The target is orotidine-5'-phosphate decarboxylase, an enzyme of pyrimidine biosynthesis, from a Chloroflexota bacterium; the sequence used here may be just one domain of it. The site spans several strands and the helices and loops around them, and the binder is a 71-residue miniprotein.

Target sequence: MDNTMRAYARALFQTLAMDAATVSPYLGGDSIEEFSRFEDRGVYVVCRSSNPGAEDLQHLDARGEPIFLHVAGLAEKLNRHGNIGLVVGATAPEAIADVRRASKLPFLIPGIGAQGGDLSGAVKAAWNGDRASALLSASRSIMFDRNPGRAAETLRTQINSVISTLTP

Starting binder: SDFEERYRAASEIIKEYDKENIEVLLSAALGGGAEITADVDDPENMRKVGELARRLRELGFAVFIDLDSSQ

This is the structural model for those sequences.
């Protein structure tokens, strides 16, 4: 199992030169570390996904906390090279706030717009004082707009507007 | 603007690929990122992903691969 993850990490980071990968926490920290040992590459651990099925396991209670908070703690422990972040879906804004209270790691936030995620709420919940604290994914329908450049600029302007309300 | 043109060019590149086997999400924060979701066990998908990633990196995008793509 570790040999399979090692082969994937080499193929993605060395052969294909990917800048980052999203990875499952399910197989544990040794699996995640096969990716994070590539110190110049990003690794986003799936903490709380944006799909409806996220509630099947990620919200189960373990010792008084949902499993997704234990994943955040594991990622913090594994972040020896400063290259680990967390996937936290926009469709669960309370989970975004919960994970932010537990971790200052950068977030990758899927589910904005097309899945019903609230952009303003997600940005506010994820903000840790650093503009690099969150990367918000746009839906394919937004990016395939008749004018994709304008759609992207609109999203950037909306994000910046929300952030301006959070600074003193 | 250079920002708007970059995303327009990225959209044109993405349209050249088989949408049924490769999904791309673009972000507008932090200078631009592209998240690719594909079946990593299919050699033809991985060839297309490598080509797509190179072209998007040439436009200045940080390219992410989603290994947890059961969504």
């Amino acid at each position: 199992m570790d040999n399979t993850m090692r082969a994937y990490a080499r193929a993605l980071f060395q052969t294909l030169a990917m800048d980052a990968a999203t990875v499952s926490p399910y197989l544990g920290g040794d699996s995640i570390e096969e990716f994070s040992r590539f110190e110049d590459r990003g690794v986003y651990v799936v903490c709380r996904s944006s799909n409806p099925g996220a509630e099947d396991l990620q919200h189960l209670d373990a010792r008084g906390e949902p499993i997704f908070l234990h994943v955040a703690g594991l990622a913090e422990k594994l972040n020896r090279h400063g290259n680990i972040g967390l996937v936290v879906g926009a469709t669960a804004p309370e989970a975004i706030a919960d994970v932010r209270r537990a971790s200052k790691l950068p977030f990758l936030i899927p589910g904005i717009g097309a899945q019903g995620g609230d952009l303003s709420g997600a940005v506010k919940a994820a903000w840790n004082g650093d503009r690099a604290s969150a990367l918000l994914s746009a839906s394919r329908s937004i990016m395939f707009d008749r004018n994709p450049g304008r759609a992207a600029e609109t999203l950037r302007t909306q994000i910046n507007s929300v952030i301006s309300t959070l600074t003193p | 603007s250079d920002f708007e043109e970059r995303y327009r060019a990225a959209s044109e590149i993405i349209k050249e690929y088989d949408k049924e086997n490769i999904e791309v999400l673009l972000s507008a924060a932090l200078g631009g990122g592209a998240e690719i979701t594909a079946d990593v066990d299919d050699p033809e998908n991985m060839r297309k992903v490598g080509e797509l990633a190179r072209r998007l990196r040439e436009l200045g995008f940080a390219v992410f691969i989603d290994l947890d793509s059961s969504q």

All structures and outcomes here are computed, with effects judged by comparing predicted interfaces, and nothing is measured. Every mutation is in the binder, and each mutant is built on and compared with the best design so far, called the working design.

Checked computationally, Arg57Ile looks like a downgrade. Arg57 reaches from the binder's second helix to hydrogen-bond with the backbone of target Leu16 and Ala17. Isoleucine's side chain cannot make those bonds, which may be why the mutant has no reliable placement on the target.

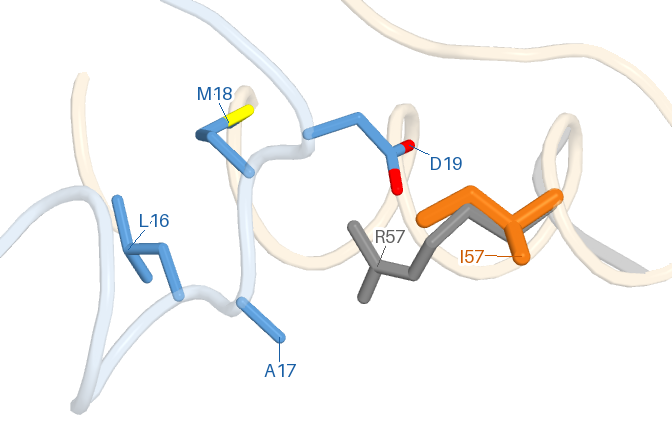
Arg57Ile laid onto the earlier pose near target Leu16 and Ala17, with the old side chain gray, the new one orange and target residues blue. Here and below, any dashes link polar atoms that lie close in one sampled model; a bond that most other predictions lack is treated as absent in the text.

Leu67Met: no predicted change in binding. This loop residue keeps its contacts with target Leu12 and Phe35 and adds Tyr8, but loses its backbone hydrogen bonds to Thr22. One greasy side chain seems to serve about as well as another, and Leu67 stays.

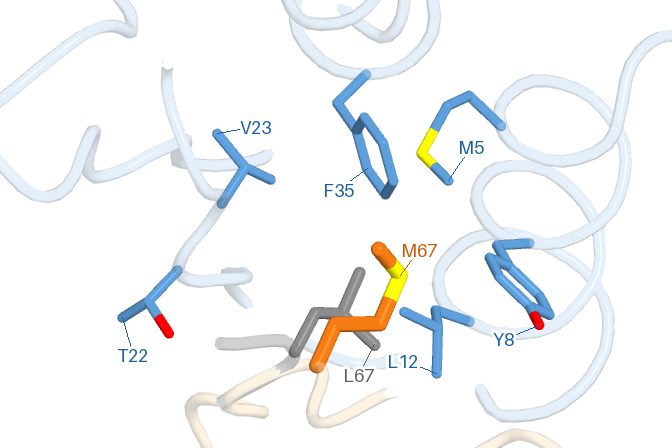
Leu67Met among target Tyr8, Leu12, Thr22 and Phe35.

Following Ser27Tyr/Glu35Tyr/Arg57Ile, the binder is expected to bind more weakly. Strand residues Ser27 and Glu35 both lie by target Ser137, with Glu35 hydrogen-bonded to it. The mutant's position is uncertain, and since Arg57Ile hurts alone, we learn little about the tyrosines.

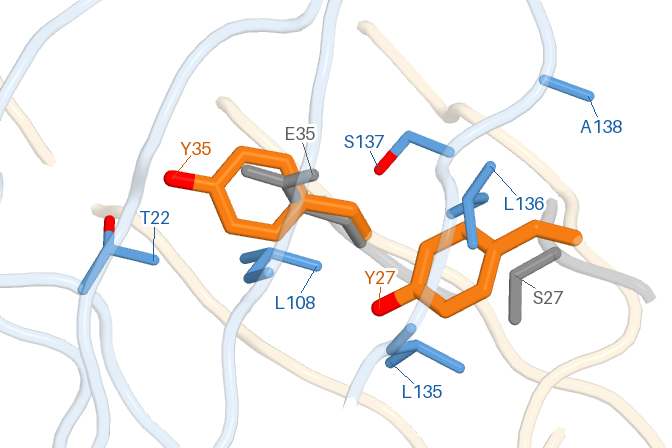
Ser27Tyr/Glu35Tyr laid onto the earlier pose near target Thr22, Leu135 and Ser137.

For Phe3Asp/Glu23Leu/Ile65Arg, the computed verdict is strongly detrimental. Phe3 normally rests against the target helix carrying Ala152 and Glu153, Glu23 against target Arg140, and Ile65, in the third strand, against target Leu12, Met18 and Ala21. No trustworthy complex emerges, though charges in place of two hydrophobic contacts are plausible culprits.

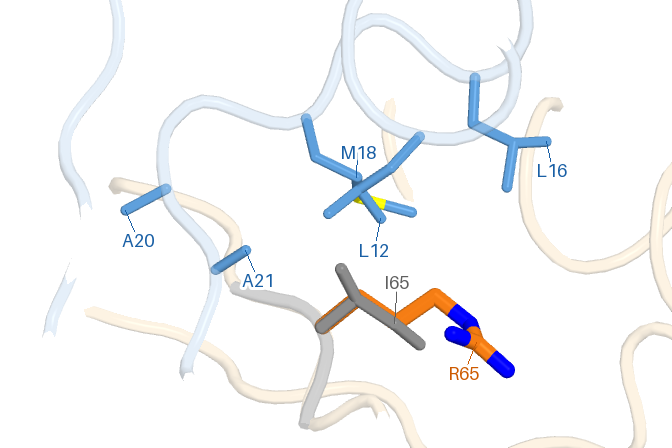
Ile65Arg beside target Leu12, Met18 and Ala21.

Ala28Tyr probably leaves the binder holding on just as tightly. The loop alanine touches target Ala152, Leu155 and Arg156; tyrosine instead meets Ile159 and makes a backbone hydrogen bond to Leu136. It looks like an even trade, and the alanine is retained.

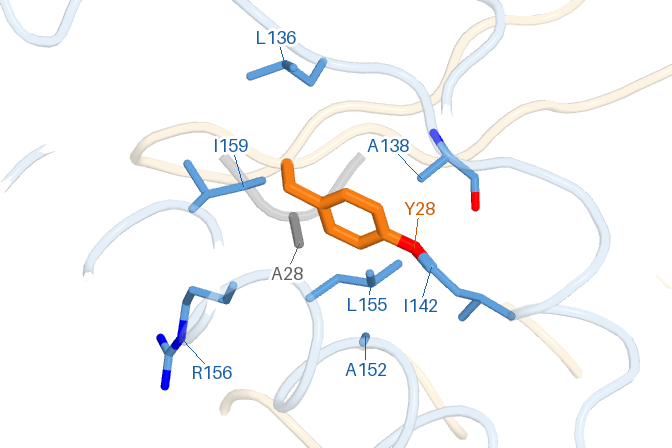
Ala28Tyr near target Leu136, Ala152, Leu155 and Ile159.

In the model, Phe3Leu/Leu26Ile/Ile65Glu comes out as a step down, with no dependable pose. The first two swaps are conservative, although Leu26 matters structurally, pairing its backbone with target Ala138. A carboxylate in Ile65's hydrophobic niche is the likeliest suspect.

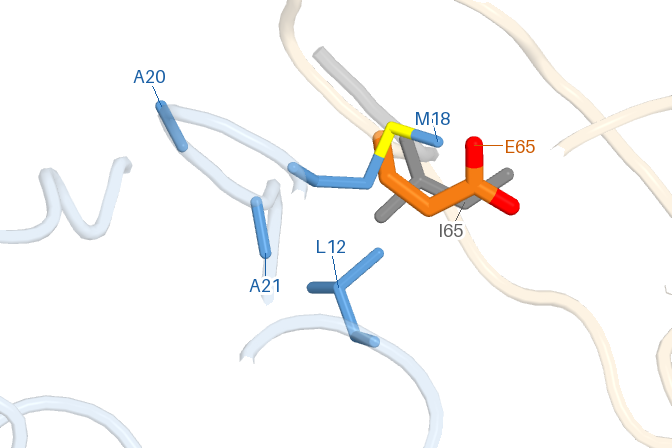
Ile65Glu beside target Leu12, Met18 and Ala21.

Phe3Gln/Lys15Phe/Arg57Leu: a worse binder, by prediction. Lys15, in the first helix, has no lasting target contact to lose. The other mutations remove Phe3's ring and Arg57's hydrogen-bonding group, and the mutant cannot be placed with confidence.

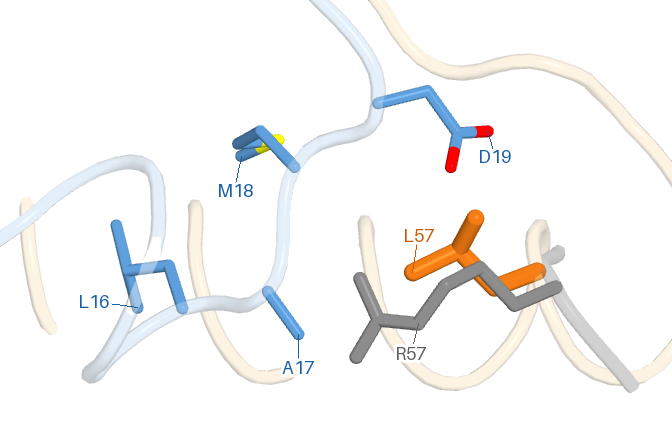
Arg57Leu near target Leu16, Ala17 and Met18.

After Glu23Asp/Ala53Pro/Arg57Leu, modelled binding is weaker. Besides shortening the side chain by target Arg140 and removing Arg57, this puts a proline into the second helix, where Ala53 touches target Met18. Proline tends to break helices, but the pose is too uncertain to assign blame.

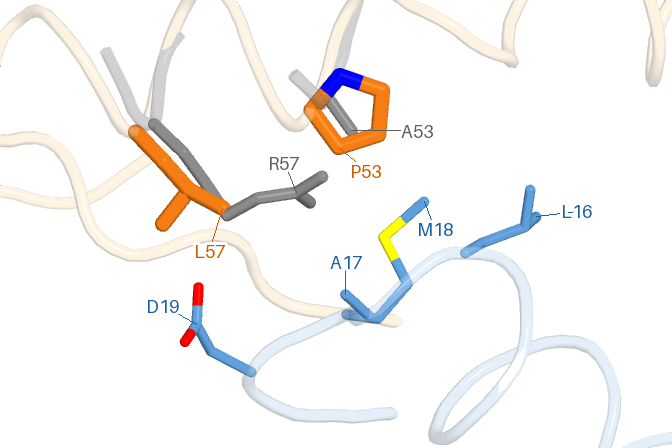
Ala53Pro/Arg57Leu laid onto the earlier pose near target Leu16, Ala17 and Met18.

The predicted verdict on Leu30Asp is strongly beneficial. In its loop, Leu30 merely leans against target Arg131, whereas aspartate forms a salt bridge with target Arg156. An acid apparently suits this positively charged corner much better, even though binder Glu4 now sits close to the like charge of target Glu153. This becomes the working design.

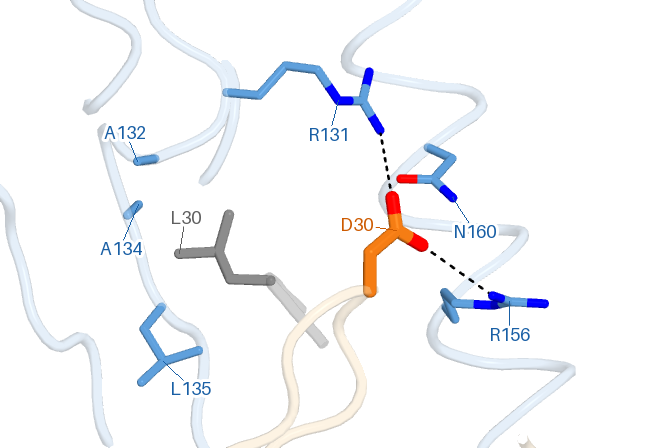
Leu30Asp near target Arg131, Arg156 and Asn160.

Phe3Ser/Ala28Asp/Ser70Asp is likely to loosen binding. Ser3 only grazes target Arg156, giving up the ring's broad contact. Asp28 hydrogen-bonds to the backbone of target Leu136 but brings a charge beside Ile159, while Asp70, in the tail, picks up target Asn51. The new contacts seem not to cover the losses.

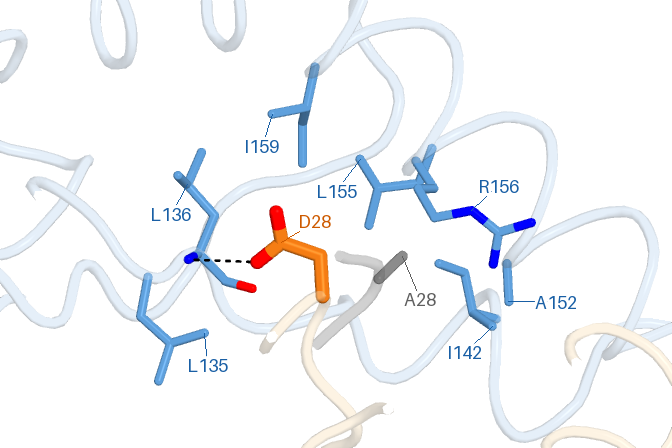
Ala28Asp among target Leu136, Leu155, Arg156 and Ile159.

Run through the prediction, Val24Ile/Leu25Asp/Arg57Ala looks like a major downgrade. In the first strand, Ile24 brushes the target and Asp25 gains a hydrogen bond to target Ser139. Ala57, however, loses the bond to the backbone of target Ala17, in keeping with the earlier losses at this position.

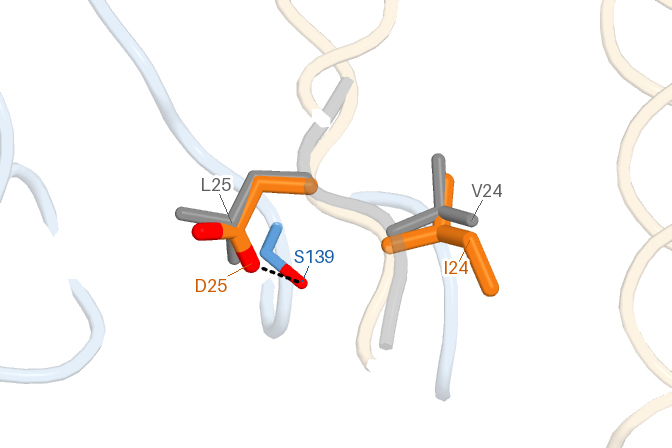
Val24Ile/Leu25Asp beside target Ser139.

Asp30Tyr/Ala62Glu/Ile65Ala: a much poorer predicted binder. Tyr30 exchanges the salt bridge for contacts with target Arg131 and Ile163, and Glu62 puts an acid against target Asp19. Ala65 keeps its backbone pairing but no longer reaches target Ala21. Any of the three could contribute.

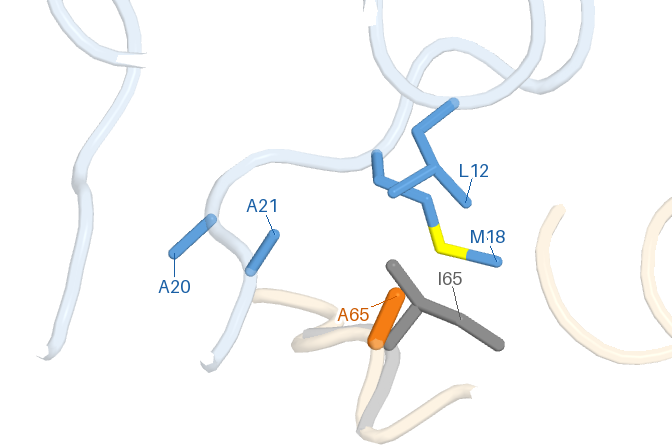
Ile65Ala near target Leu12, Met18 and Ala21.

With Phe3Val/Phe64Asn/Leu67Val, the binder should hold about as strongly as before, according to the model. Val3 retains only target Glu153. Asn64 gives up target Tyr44 and Leu135 but hydrogen-bonds to the Ala20 backbone, and Val67 swaps target Phe35 for Tyr8 and Val23. Neither phenylalanine seems indispensable in this combination, but the working design is unchanged.

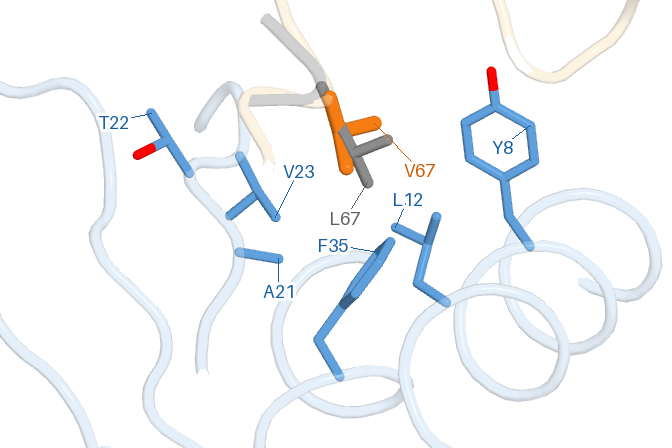
Leu67Val among target Tyr8, Leu12, Val23 and Phe35.

For Tyr7Ile, the modelled effect is detrimental. Tyr7, in the first helix, lies against target Ala152; isoleucine keeps that contact and adds Pro148 and Gly149. Binder Ala28 loses touch with target Ala152, but the contacts do not clearly explain the drop.

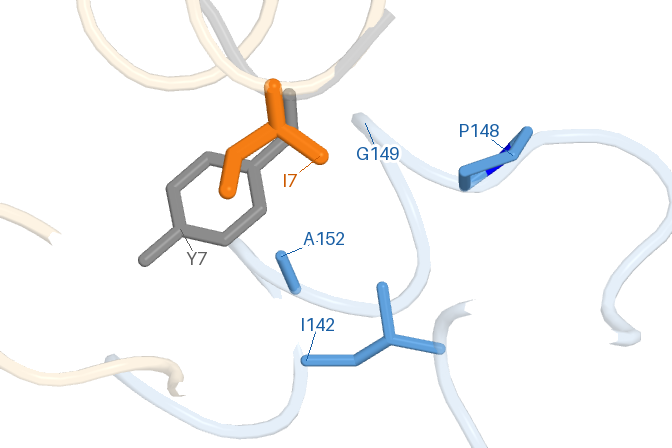
Tyr7Ile near target Pro148, Gly149 and Ala152.

Phe3Tyr/Val63Tyr/Phe64Leu probably leaves the binder less tightly bound. Tyr3 keeps the old ring's partners. Leu64, though, takes over Val63's backbone bonds to target Asp19 and Ala20, and Tyr63 is left barely in contact. The third strand appears to slip by one residue, losing side-chain contacts with target Met18, Tyr44 and Leu135.

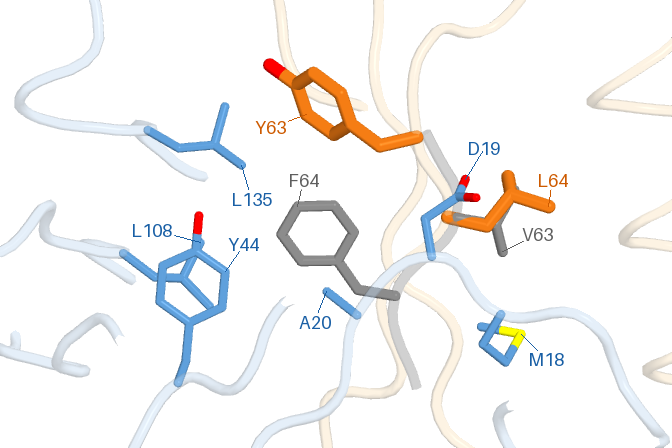
Val63Tyr/Phe64Leu near target Met18, Asp19, Ala20 and Tyr44.

Tested by computation, Ala28Leu/Glu35Pro/Ile65Val looks like a steep downgrade. Leu28 reaches target Ile159 and bonds to the Leu136 backbone, while the shorter Val65 loses target Ala21. Pro35 has little target contact, but proline lacks the backbone hydrogen a strand uses for pairing, so it may disturb the binder's own sheet.

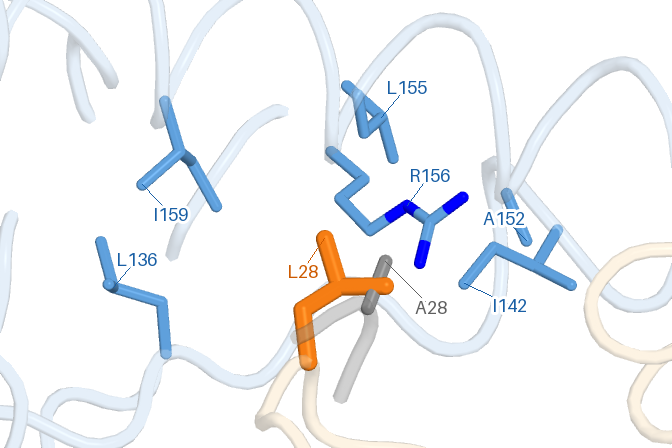
Ala28Leu among target Ala152, Leu155 and Ile159.

Phe3Tyr/Ser11Ala/Ala29Asn: a better binder, as modelled. Tyr3 preserves its helix contacts, and Ala11 adds target Met143 to Pro148. In the loop, Ala29 hardly touches anything, but Asn29 hydrogen-bonds to the backbone of target Ala134 and Leu136 and rests on Leu135. Those bonds are an appealing explanation, though no mutation is isolated. All three enter the working design.

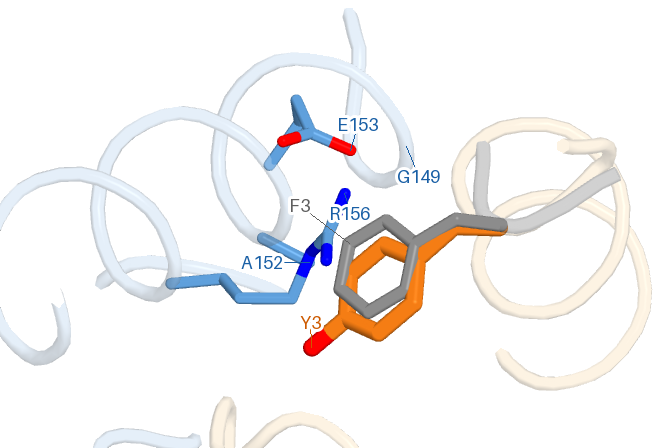
Phe3Tyr against target Ala152, Glu153 and Arg156.

Following Ala28Met/Asp30Pro/Glu35Asp, predicted binding is far weaker. Met28 spreads across target Ile142, Ala152, Leu155 and Ile159. But Pro30 forfeits the salt bridge to target Arg156 and a hydrogen bond to Asn160, and Asp35 falls short of the bond Glu35 now makes to target Thr22. Losing Asp30 is probably the main cost.

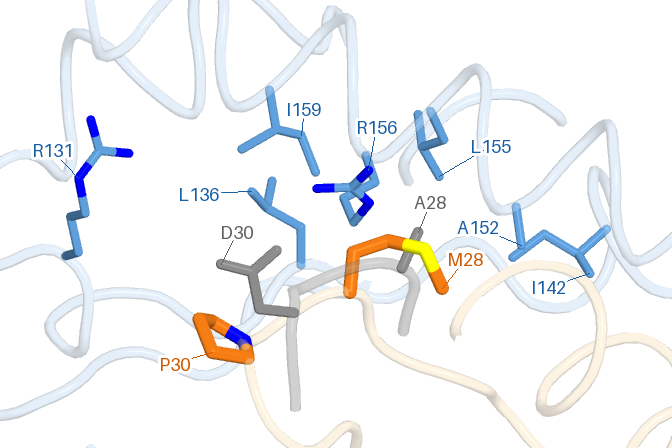
Ala28Met/Asp30Pro near target Arg131, Leu155, Arg156 and Ile159.

The computed verdict on Leu25Arg/Glu35Ile/Asp68Gly is beneficial. Arg25 and Ile35 only skim the target around Ser137, and Gly68 drops a contact with target Val46. Meanwhile, binder Ser27 and Ala28 regain contacts with target Leu135, Ala152 and Arg156. The mutated residues' own contacts do not explain the gain; perhaps isoleucine, which favors strands, steadies the sheet. All three are kept.

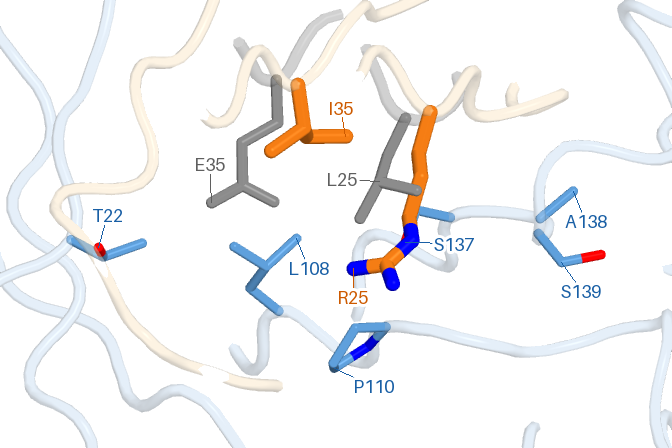
Leu25Arg/Glu35Ile near target Thr22, Pro110 and Ser137.

That makes the best design overall the starting binder plus Phe3Tyr/Ser11Ala/Leu25Arg/Ala29Asn/Leu30Asp/Glu35Ile/Asp68Gly. It is predicted to bind far better than the start, with a confidently modelled interface.

Final binder: SDYEERYRAAAEIIKEYDKENIEVRLSANDGGGAIITADVDDPENMRKVGELARRLRELGFAVFIDLGSSQ

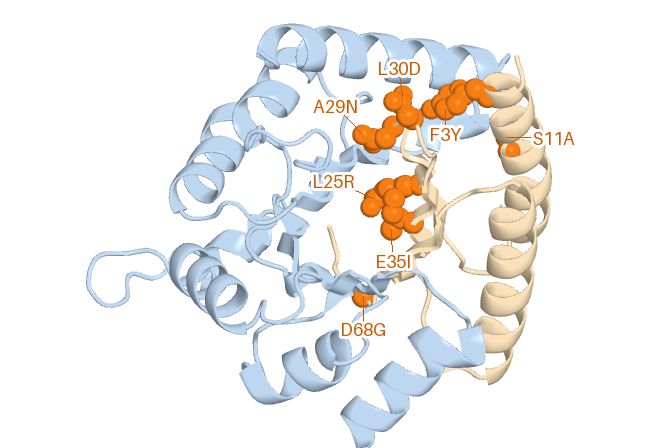
The whole final complex, with the target pale blue, the binder pale orange and side chains that differ from the start as orange spheres.

So what does this target want? The predictions favor a binder that pairs backbone to backbone in two places: Leu26 with target Ala138, and Val63 through Leu67 with target Asp19 through Thr22. They favor an acid at binder position 30, the clearest single gain, which in the final model forms salt bridges with target Arg131 and Arg156 and a hydrogen bond with Asn160. They also favor arginine at 57, bonded to the backbone of target Leu16 and Ala17, and isoleucine at 65, against target Leu12, Met18 and Ala21. Every mutant replacing Ile65 fares worse, though none changes it alone.

Around that core, the models support tyrosine at binder position 7, hydrophobic side chains at 63 and 67, and, on evidence from combined mutations, an aromatic ring at 3, alanine at 11 and asparagine at 29. Position 28 accepts alanine or tyrosine, and extra bulk there brings no predicted gain.

The changes to avoid are those that recur in predicted losses: removing Asp30 or Arg57, charging or shrinking position 65, and introducing proline, as at 30, 35 and 53. Mutations that shift the third strand's pairing also deserve caution.